Biochemist: How does a small helical binder cover a patch of exposed hydrophobic side chains while satisfying the polar groups around it? The target is a BTB domain-containing protein from Panagrolaimus, possibly just one domain, and the binder has 93 residues.

Target: MKESIENKVQIIDFSFKIVETGIKMIYHCNFETSLSIDNLMKLLQFFDKYNIPSLKDKIEPLLIAQISAANVCRLTNASILSNSLKLKKECMEFMEKSFASKTPLNDIKILDNSVLVQILQNSFYKIVETQ

Starting binder: QKIEDILLESLKMIREQAEKGILDIDMGIKQHQIILMIMEHEKNNPEILEVAKEFMDVVKVILELDITEKQKKALEELFEEGKEVKKEVKKNN

Folding the sequences together gives this model.
């Protein structure tokens, strides 16, 4: 369990609904509820924090399937917060293709500097069909 | 490894492409937009002052190329935004 900085504040990081849903998934292994992309991102973070990789692995494909220009910046930040290399890789590939094309991305200003730097550096070396 | 060095290297590459006549101008504008976002996140880093100066200088180099009116307007906006970041970095440090 991750305890360094969060032990000092003892703030519950997750809403009652997220904790309840996460616990139900642990005991029932059930994804029947209609989970929004926001709730899936929070559950990914929850399962990462409590070191439940099997459920984290089940959420990752659901988020990857929903990557779009409208949400990829939020998903990228969520992948970093949740230590999800699989989601981060797919988000990076989507953003690099969008950068090479003229596809605008929602919320690009919220991206972490490490991501922005990587997009910038890759723009000089990646060969992409130009329009 | 420092973020300012990465940005300066990127600006050097854009400048070299412009001087060789091989710059994709729309890509150069997009690259400047990303650099600007990073500079805005780093306004408390005094080393960004050098980046902002080079940013504006490279915009001037691109403005001398054969560019469309739309590209010119985008570059002029980038120049003014770089100037504002330069002011903010100076005031924060």
């Amino acid at each position: 369990m991750k305890e360094s900085i969060e032990n000092k504040v003892q703030i519950i990081d997750f809403s009652f609904k997220i904790v309840e849903t996460g616990i139900k998934m642990i005991y029932h292994c059930n994804f029947e509820t209609s989970l929004s992309i926001d709730n899936l991102m929070k559950l990914l973070q929850f399962f990462d924090k409590y070191n439940i990789p099997s459920l984290k692995d089940k959420i990752e494909p659901l988020l990857i399937a929903q990557i779009s220009a409208a949400n990829v910046c939020r998903l990228t930040n969520a992948s970093i917060l949740s230590n999800s290399l699989k989601l981060k890789k797919e988000c990076m590939e989507f953003m690099e293709k969008s950068f090479a094309s003229k596809t605008p991305l929602n919320d690009i200003k919220i991206l972490d500097n490490s991501v922005l730097v990587q997009i910038l550096q890759n723009s000089f070396y990646k060969i992409v069909e130009t329009q | 490894q420092k973020i300012e060095d990465i940005l300066l290297e990127s600006l050097k590459m854009i400048r070299e492409q412009a001087e060789k006549g091989i710059l994709d101008i729309d890509m150069g504008i997009k690259q400047h937009q990303i650099i600007l976002m990073i500079m805005e996140h780093e306004k408390n880093n005094p080393e960004i002052l050098e980046v902002a100066k080079e940013f504006m200088d490279v915009v001037k180099v691109i403005l001398e190329l054969d560019i469309t009116e739309k590209q010119k307007k985008a570059l002029e906006e980038l120049f003014e935004e770089g100037k504002e970041v330069k002011k903010e970095v100076k005031k924060n440090n």

Structural biologist: All structures and outcomes here are computed predictions, not measurements. Two binder helices lie across the target's Phe99, Leu116, Val117, Leu120 and Phe124, bordered by its Lys102, Asn113 and Ser123. Each mutant is compared with the reference, the best design so far.

Biochemist: What does L7Y/Q31E/M37L do to the binder?

Structural biologist: Leu7 grazes target Leu120, Gln31 rests on Leu120 and Phe124 and hydrogen-bonds to Ser123, and Met37 covers Ile108, Lys109 and Leu116. The mutant is predicted to bind far worse. No reliable pose emerges; burying a charge at 31 may contribute.

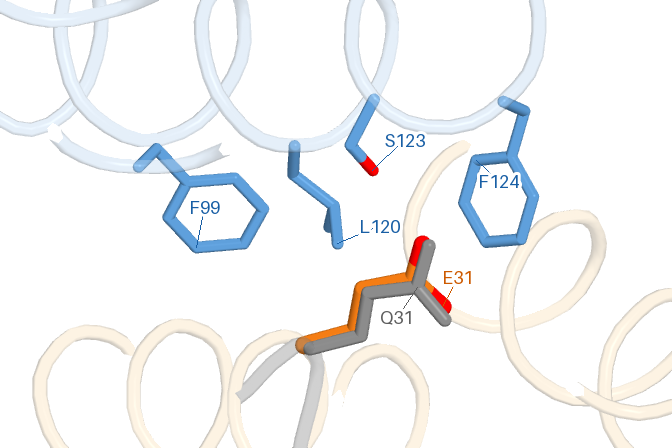
Q31E overlaid on the reference pose near Phe99, Leu120, Ser123 and Phe124, with the old side chain gray, the new orange and target residues blue. In every panel, a dashed line is a polar contact in that particular model; a bond that most other predictions lack is treated as absent in the text.

Biochemist: And I3N/I14W?

Structural biologist: In the first helix, Ile3 touches target Asn113 and Val117, and Ile14 meets Phe124. Predicted binding is far worse, with no dependable placement. Asparagine may be too polar, or tryptophan too bulky.

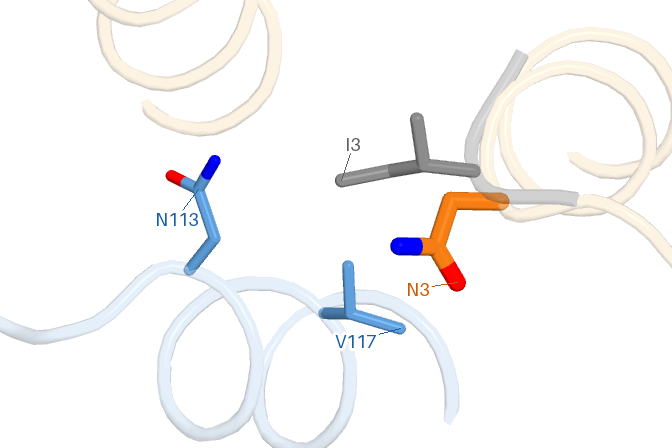
I3N overlaid on the reference pose beside target Asn113 and Val117.

Biochemist: What about D26I/M27E/I38V, in the second helix?

Structural biologist: Asp26 forms a salt bridge with target Lys102, Met27 lies against Phe99, and Ile38 covers Leu116 and Val117. This mutant is predicted to bind far worse. Its pose is uncertain, but losing an ion pair and putting a carboxylate beside a phenyl ring could both hurt.

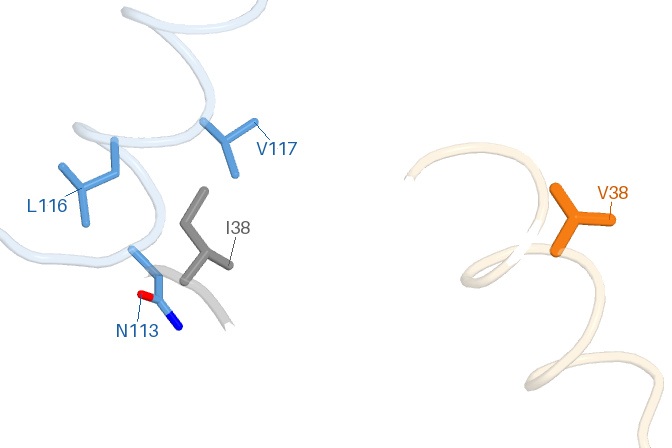
I38V overlaid on the reference pose near target Asn113, Leu116 and Val117.

Biochemist: How does L7K/I34L fare?

Structural biologist: Leu7 only brushes target Leu120, while Ile34 sits against Phe99 and Leu116. Far worse binding is predicted, without a settled pose. Either charge near the hydrophobic patch or altered branching at 34 could be responsible.

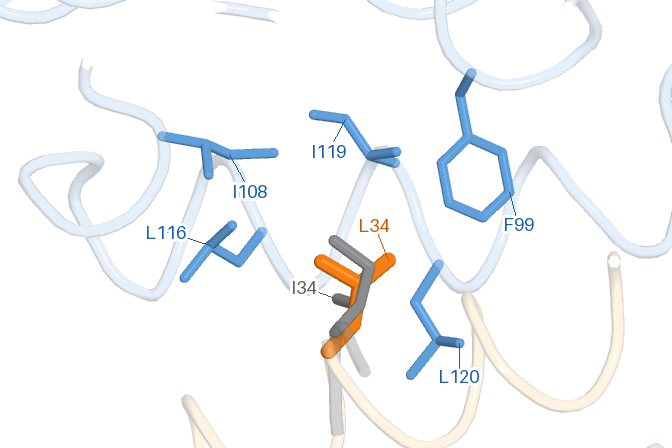
I34L overlaid on the reference pose among target Phe99, Leu116 and Leu120.

Biochemist: And Q31L/I38L/H41F?

Structural biologist: Gln31 hydrogen-bonds to target Ser123, Ile38 contacts Leu116 and Val117, and His41 bonds to Asn113 and the Lys109 backbone. The mutant is predicted to bind far worse and cannot be placed reliably. Leucine and phenylalanine side chains cannot make those hydrogen bonds, a plausible cause.

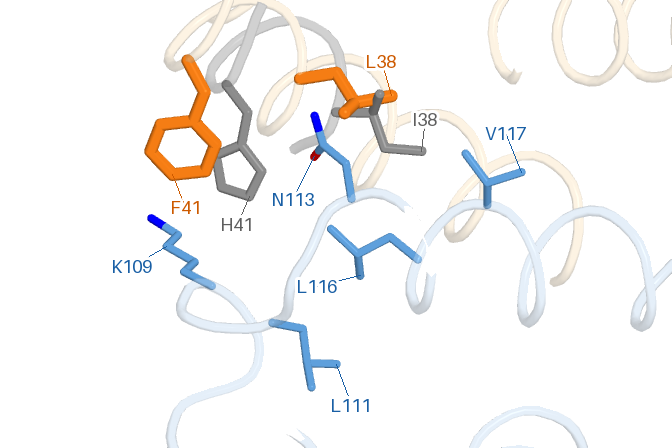
H41F and I38L overlaid on the reference pose near target Lys109, Asn113 and Val117.

Biochemist: What happens with Q17R/K30A?

Structural biologist: Gln17 scarcely reaches target Phe124; Lys30 leans on Phe99 and hydrogen-bonds to its backbone. This pair is predicted to bind better and becomes the reference. Arg17 lies against Phe124 and bonds to its backbone, while Ala30 still touches Phe99. The gain could reflect arginine's reach, alanine's compact, helix-favoring character, or both.

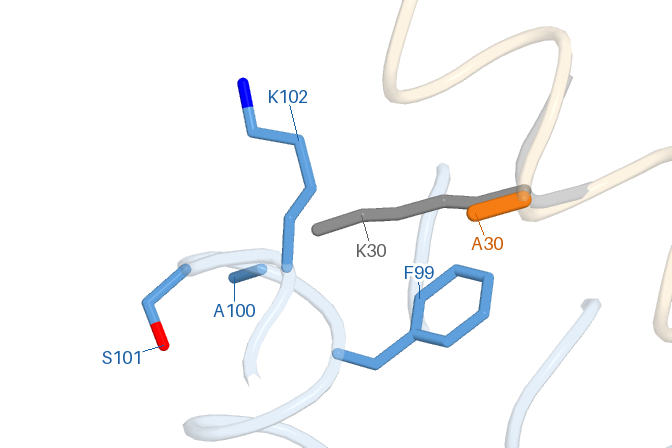
K30A beside target Phe99, Ala100 and Lys102.

Biochemist: From there, D26Y/I34W/I38V?

Structural biologist: Asp26 touches target Lys102, Ile34 meets Phe99 and Leu116, and Ile38 meets Leu116 and Val117. The prediction is far worse binding, with no trustworthy pose. Tryptophan may overcrowd the center, though valine at 38 could also leave a gap.

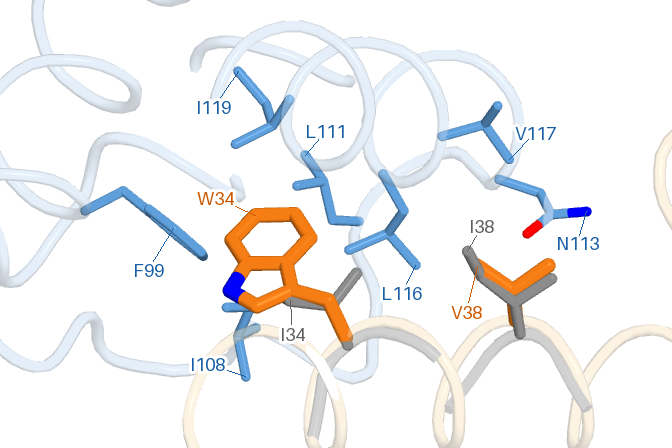
I34W and I38V among target Phe99, Leu116 and Val117.

Biochemist: What of H41Q/E42D?

Structural biologist: His41 and the adjoining loop's Glu42 both hydrogen-bond to target Asn113. Binding is predicted to be better, so both substitutions carry forward. Gln41 bonds to the Leu111 and Asn113 backbones and the Asn113 side chain, which Asp42 hardly touches. Binder Ile38 gains a backbone hydrogen bond to Asn113, and Met27 reaches Lys102. A flexible amide may suit this polar edge better than a ring.

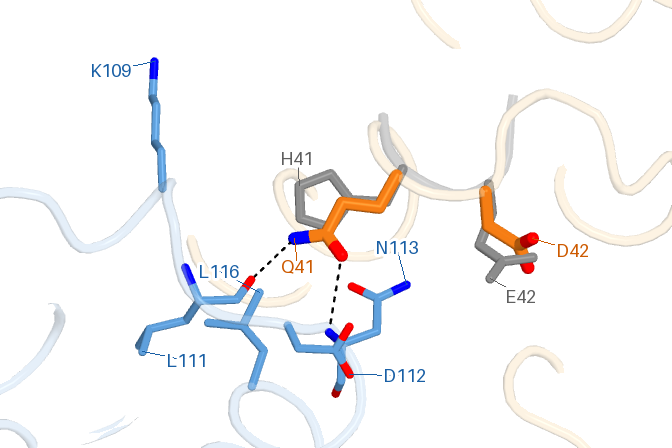
H41Q and E42D near target Leu111, Asp112 and Asn113.

Biochemist: And M37T/Q41R/D42N?

Structural biologist: Met37 covers target Ile108, Lys109 and Leu116, Gln41 bonds to Leu111 and Asn113, and Asp42 grazes Asn113. Predicted binding is about the same, so the reference stays. Arg41 bonds to Asn113 and the Lys109 and Leu111 backbones, and Ile34 gains Leu120, but Thr37 loses Ile108 and Ile38 loses Asn113 and Val117. These changes may cancel.

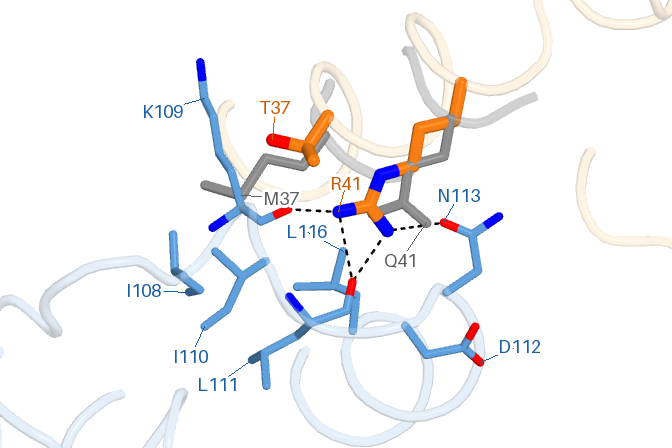
Q41R and M37T near target Ile108, Lys109, Leu111 and Asn113.

Biochemist: How about I3T/D24Q?

Structural biologist: Ile3 rests on target Asn113 and Val117, and the loop residue Asp24 forms a salt bridge with Lys102. The mutant is predicted to bind far worse. The binder shifts, Thr3 only skims Asn113 and Leu116, and Gln24 has no stable partner. Two separate anchors are probably weakened together.

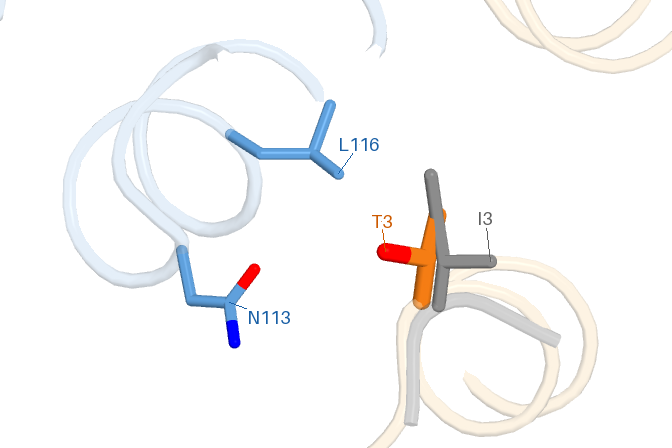
I3T near target Asn113 and Leu116, with the old binder overlaid on the new pose.

Biochemist: What does S10A/M13I/M37L do?

Structural biologist: Ser10 touches target Leu120 and Phe124, Met13 touches Phe124, and Met37 spans Ile108, Lys109 and Leu116. Better binding is predicted, making this the reference. The new residues keep the same partners, so contacts alone don't explain it. Removing a hydroxyl from nonpolar surroundings and replacing flexible methionines might help.

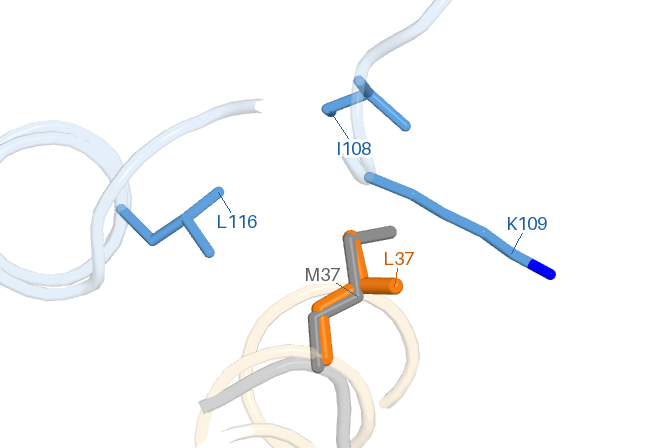
M37L against target Ile108, Lys109 and Leu116.

Biochemist: And A30G/Q41F?

Structural biologist: Ala30 meets target Phe99, and Gln41 bonds to the Leu111 and Asn113 backbones. This one is predicted to bind far worse, with no convincing pose. Glycine may loosen the helix, and phenylalanine cannot replace the amide's hydrogen bonds.

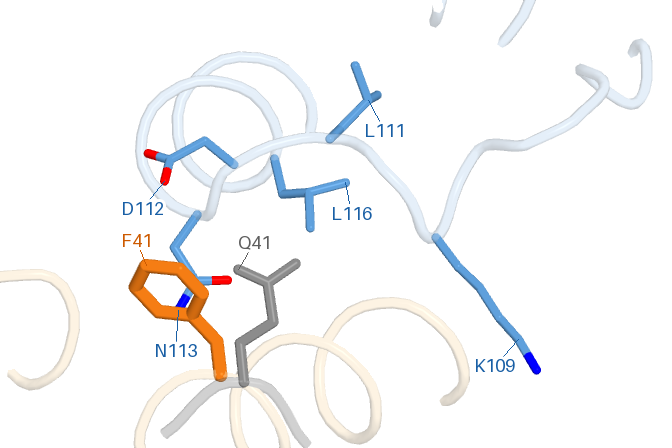
Q41F overlaid on the reference pose near target Leu111 and Asn113.

Biochemist: What about D26Q/A30I?

Structural biologist: Asp26 lies against target Lys102, and Ala30 against Phe99. Predicted binding becomes far worse. The binder moves, Ile30 meets target Ile52 instead, and Gln26 has no lasting contact. A branched side chain may fit poorly beside Phe99, where both alanine and flexible lysine are accommodated.

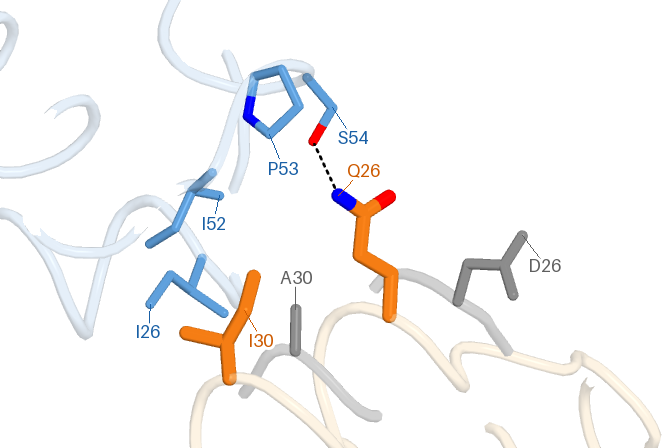
A30I and D26Q with target Ile26, Ile52 and Pro53, the old binder overlaid on the new pose.

Biochemist: How does L7P/I38K fare?

Structural biologist: Leu7 grazes target Leu120, while Ile38 contacts Asn113, Leu116 and Val117. The mutant is predicted to bind far worse. Lys38 retains Asn113 and Val117 but loses Leu116, Pro7 makes no consistent contact, and binder Ile3 loses its packing. Proline probably disturbs the first helix, and lysine brings charge to a hydrophobic spot.

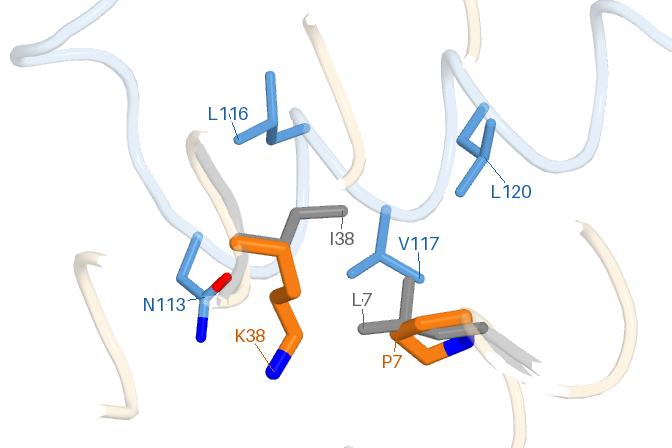
I38K and L7P near target Asn113, Leu116, Val117 and Leu120.

Biochemist: And D24N/I34V?

Structural biologist: Asp24 pairs with target Lys102, and Ile34 sits on Phe99 and Leu116. Worse binding is predicted. Asn24 loses the salt bridge, although binder Asp26 takes it up, and Met27 loses Lys102. Val34 keeps both partners but may fill the space less well.

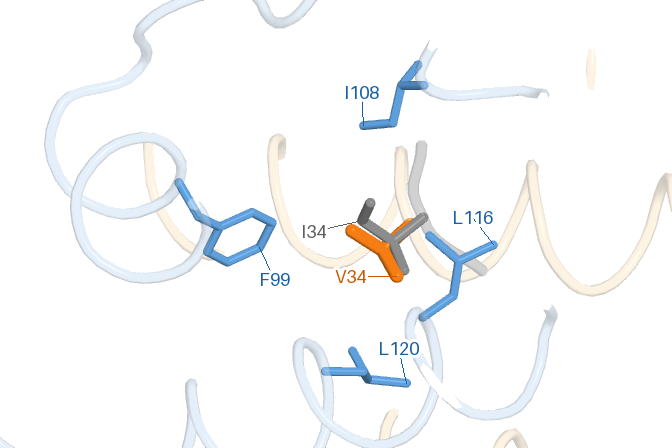
I34V among target Phe99, Ile108, Leu116 and Leu120.

Biochemist: What happens with I34M/Q41D?

Structural biologist: Ile34 again contacts target Phe99 and Leu116, and Gln41 the Leu111 and Asn113 backbones. The pair is predicted to bind worse. Met34 adds Ile119 and Leu120, while Asp41 bonds to Asn113 but loses both backbone bonds. Aspartate is shorter and lacks a side-chain donor, which may outweigh the extra packing.

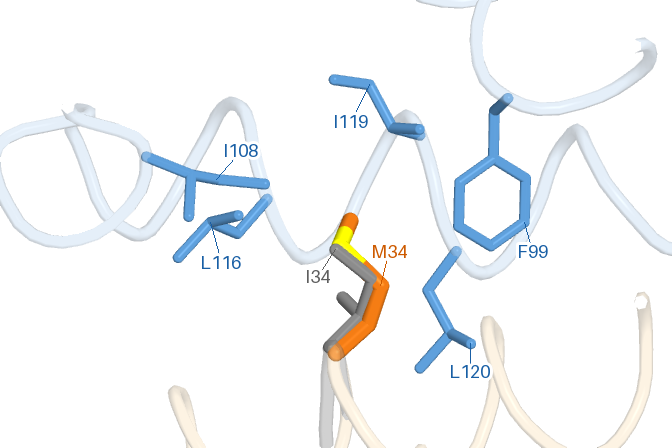
I34M among target Phe99, Leu116, Ile119 and Leu120.

Biochemist: And Q31M/L37E/I38S?

Structural biologist: Gln31 touches target Phe99, Leu120 and Phe124 and bonds to Ser123; Leu37 and Ile38 both meet Leu116 and its neighbors. The prediction is far worse binding. The binder sits elsewhere, with Met31 on target Ile23, Ile26 and Tyr27, Glu37 engaging target Lys49 and Tyr50, and Ser38 brushing target Val19. Making 37 and 38 polar probably undermines the original interface.

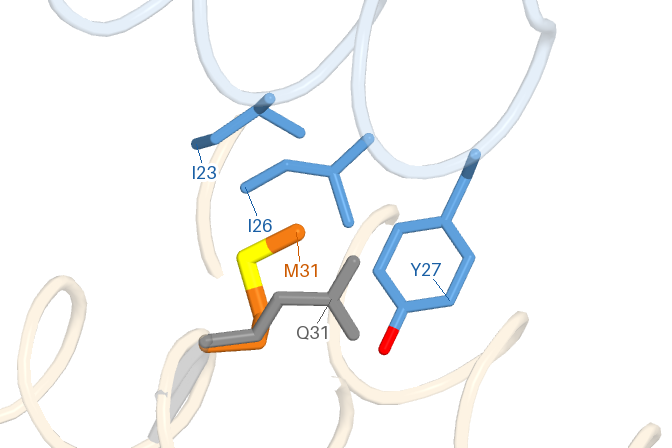
Q31M near target Ile23, Ile26 and Tyr27, with the old binder overlaid on the new pose.

Biochemist: Which design is best overall?

Structural biologist: The one carrying S10A/M13I/Q17R/K30A/M37L/H41Q/E42D. It is predicted to bind far better than the start, with a confidently modelled interface.

Final binder: QKIEDILLEALKIIRERAEKGILDIDMGIAQHQIILLIMEQDKNNPEILEVAKEFMDVVKVILELDITEKQKKALEELFEEGKEVKKEVKKNN

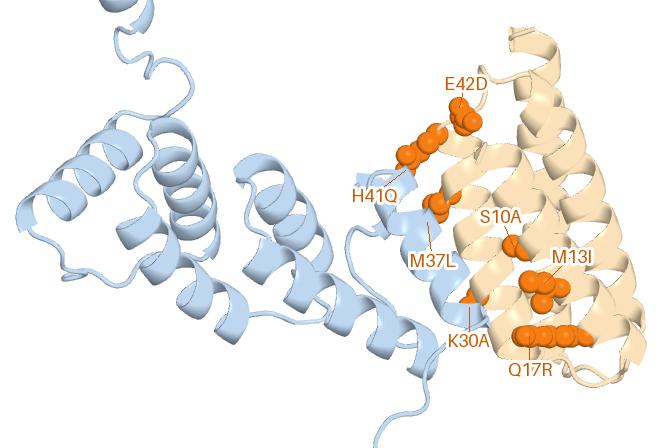
The final complex, with the target pale blue, the binder pale orange and side chains that differ from the start as orange spheres.

Biochemist: So what does this target want from a binder?

Structural biologist: Because the substitutions come in groups, individual preferences are inferences. The predictions favor a medium-sized aliphatic core: binder Ile34, Ile35, Leu37 and Ile38 over target Phe99, Ile108, Leu116, Val117 and Leu120, with Met27 and a small Ala30 beside Phe99. On the first helix, they favor nonpolar Ile3 and Ile6 against Val117, and Ala10, Ile13 and Ile14 around Phe124. Arg17 is retained, though its contact is not evident in the final interface.

At the rim, they favor matched polar groups: binder Gln31 for target Ser123, Asp24 for Lys102, and a long hydrogen-bond donor at 41, glutamine or perhaps arginine, for the backbone around Leu111. They disfavor mutants that put charge on the hydrophobic patch, proline or glycine at the helical positions tried, isoleucine at 30, or phenylalanine or aspartate at 41, as well as those that replace isoleucine at 3, 34 or 38.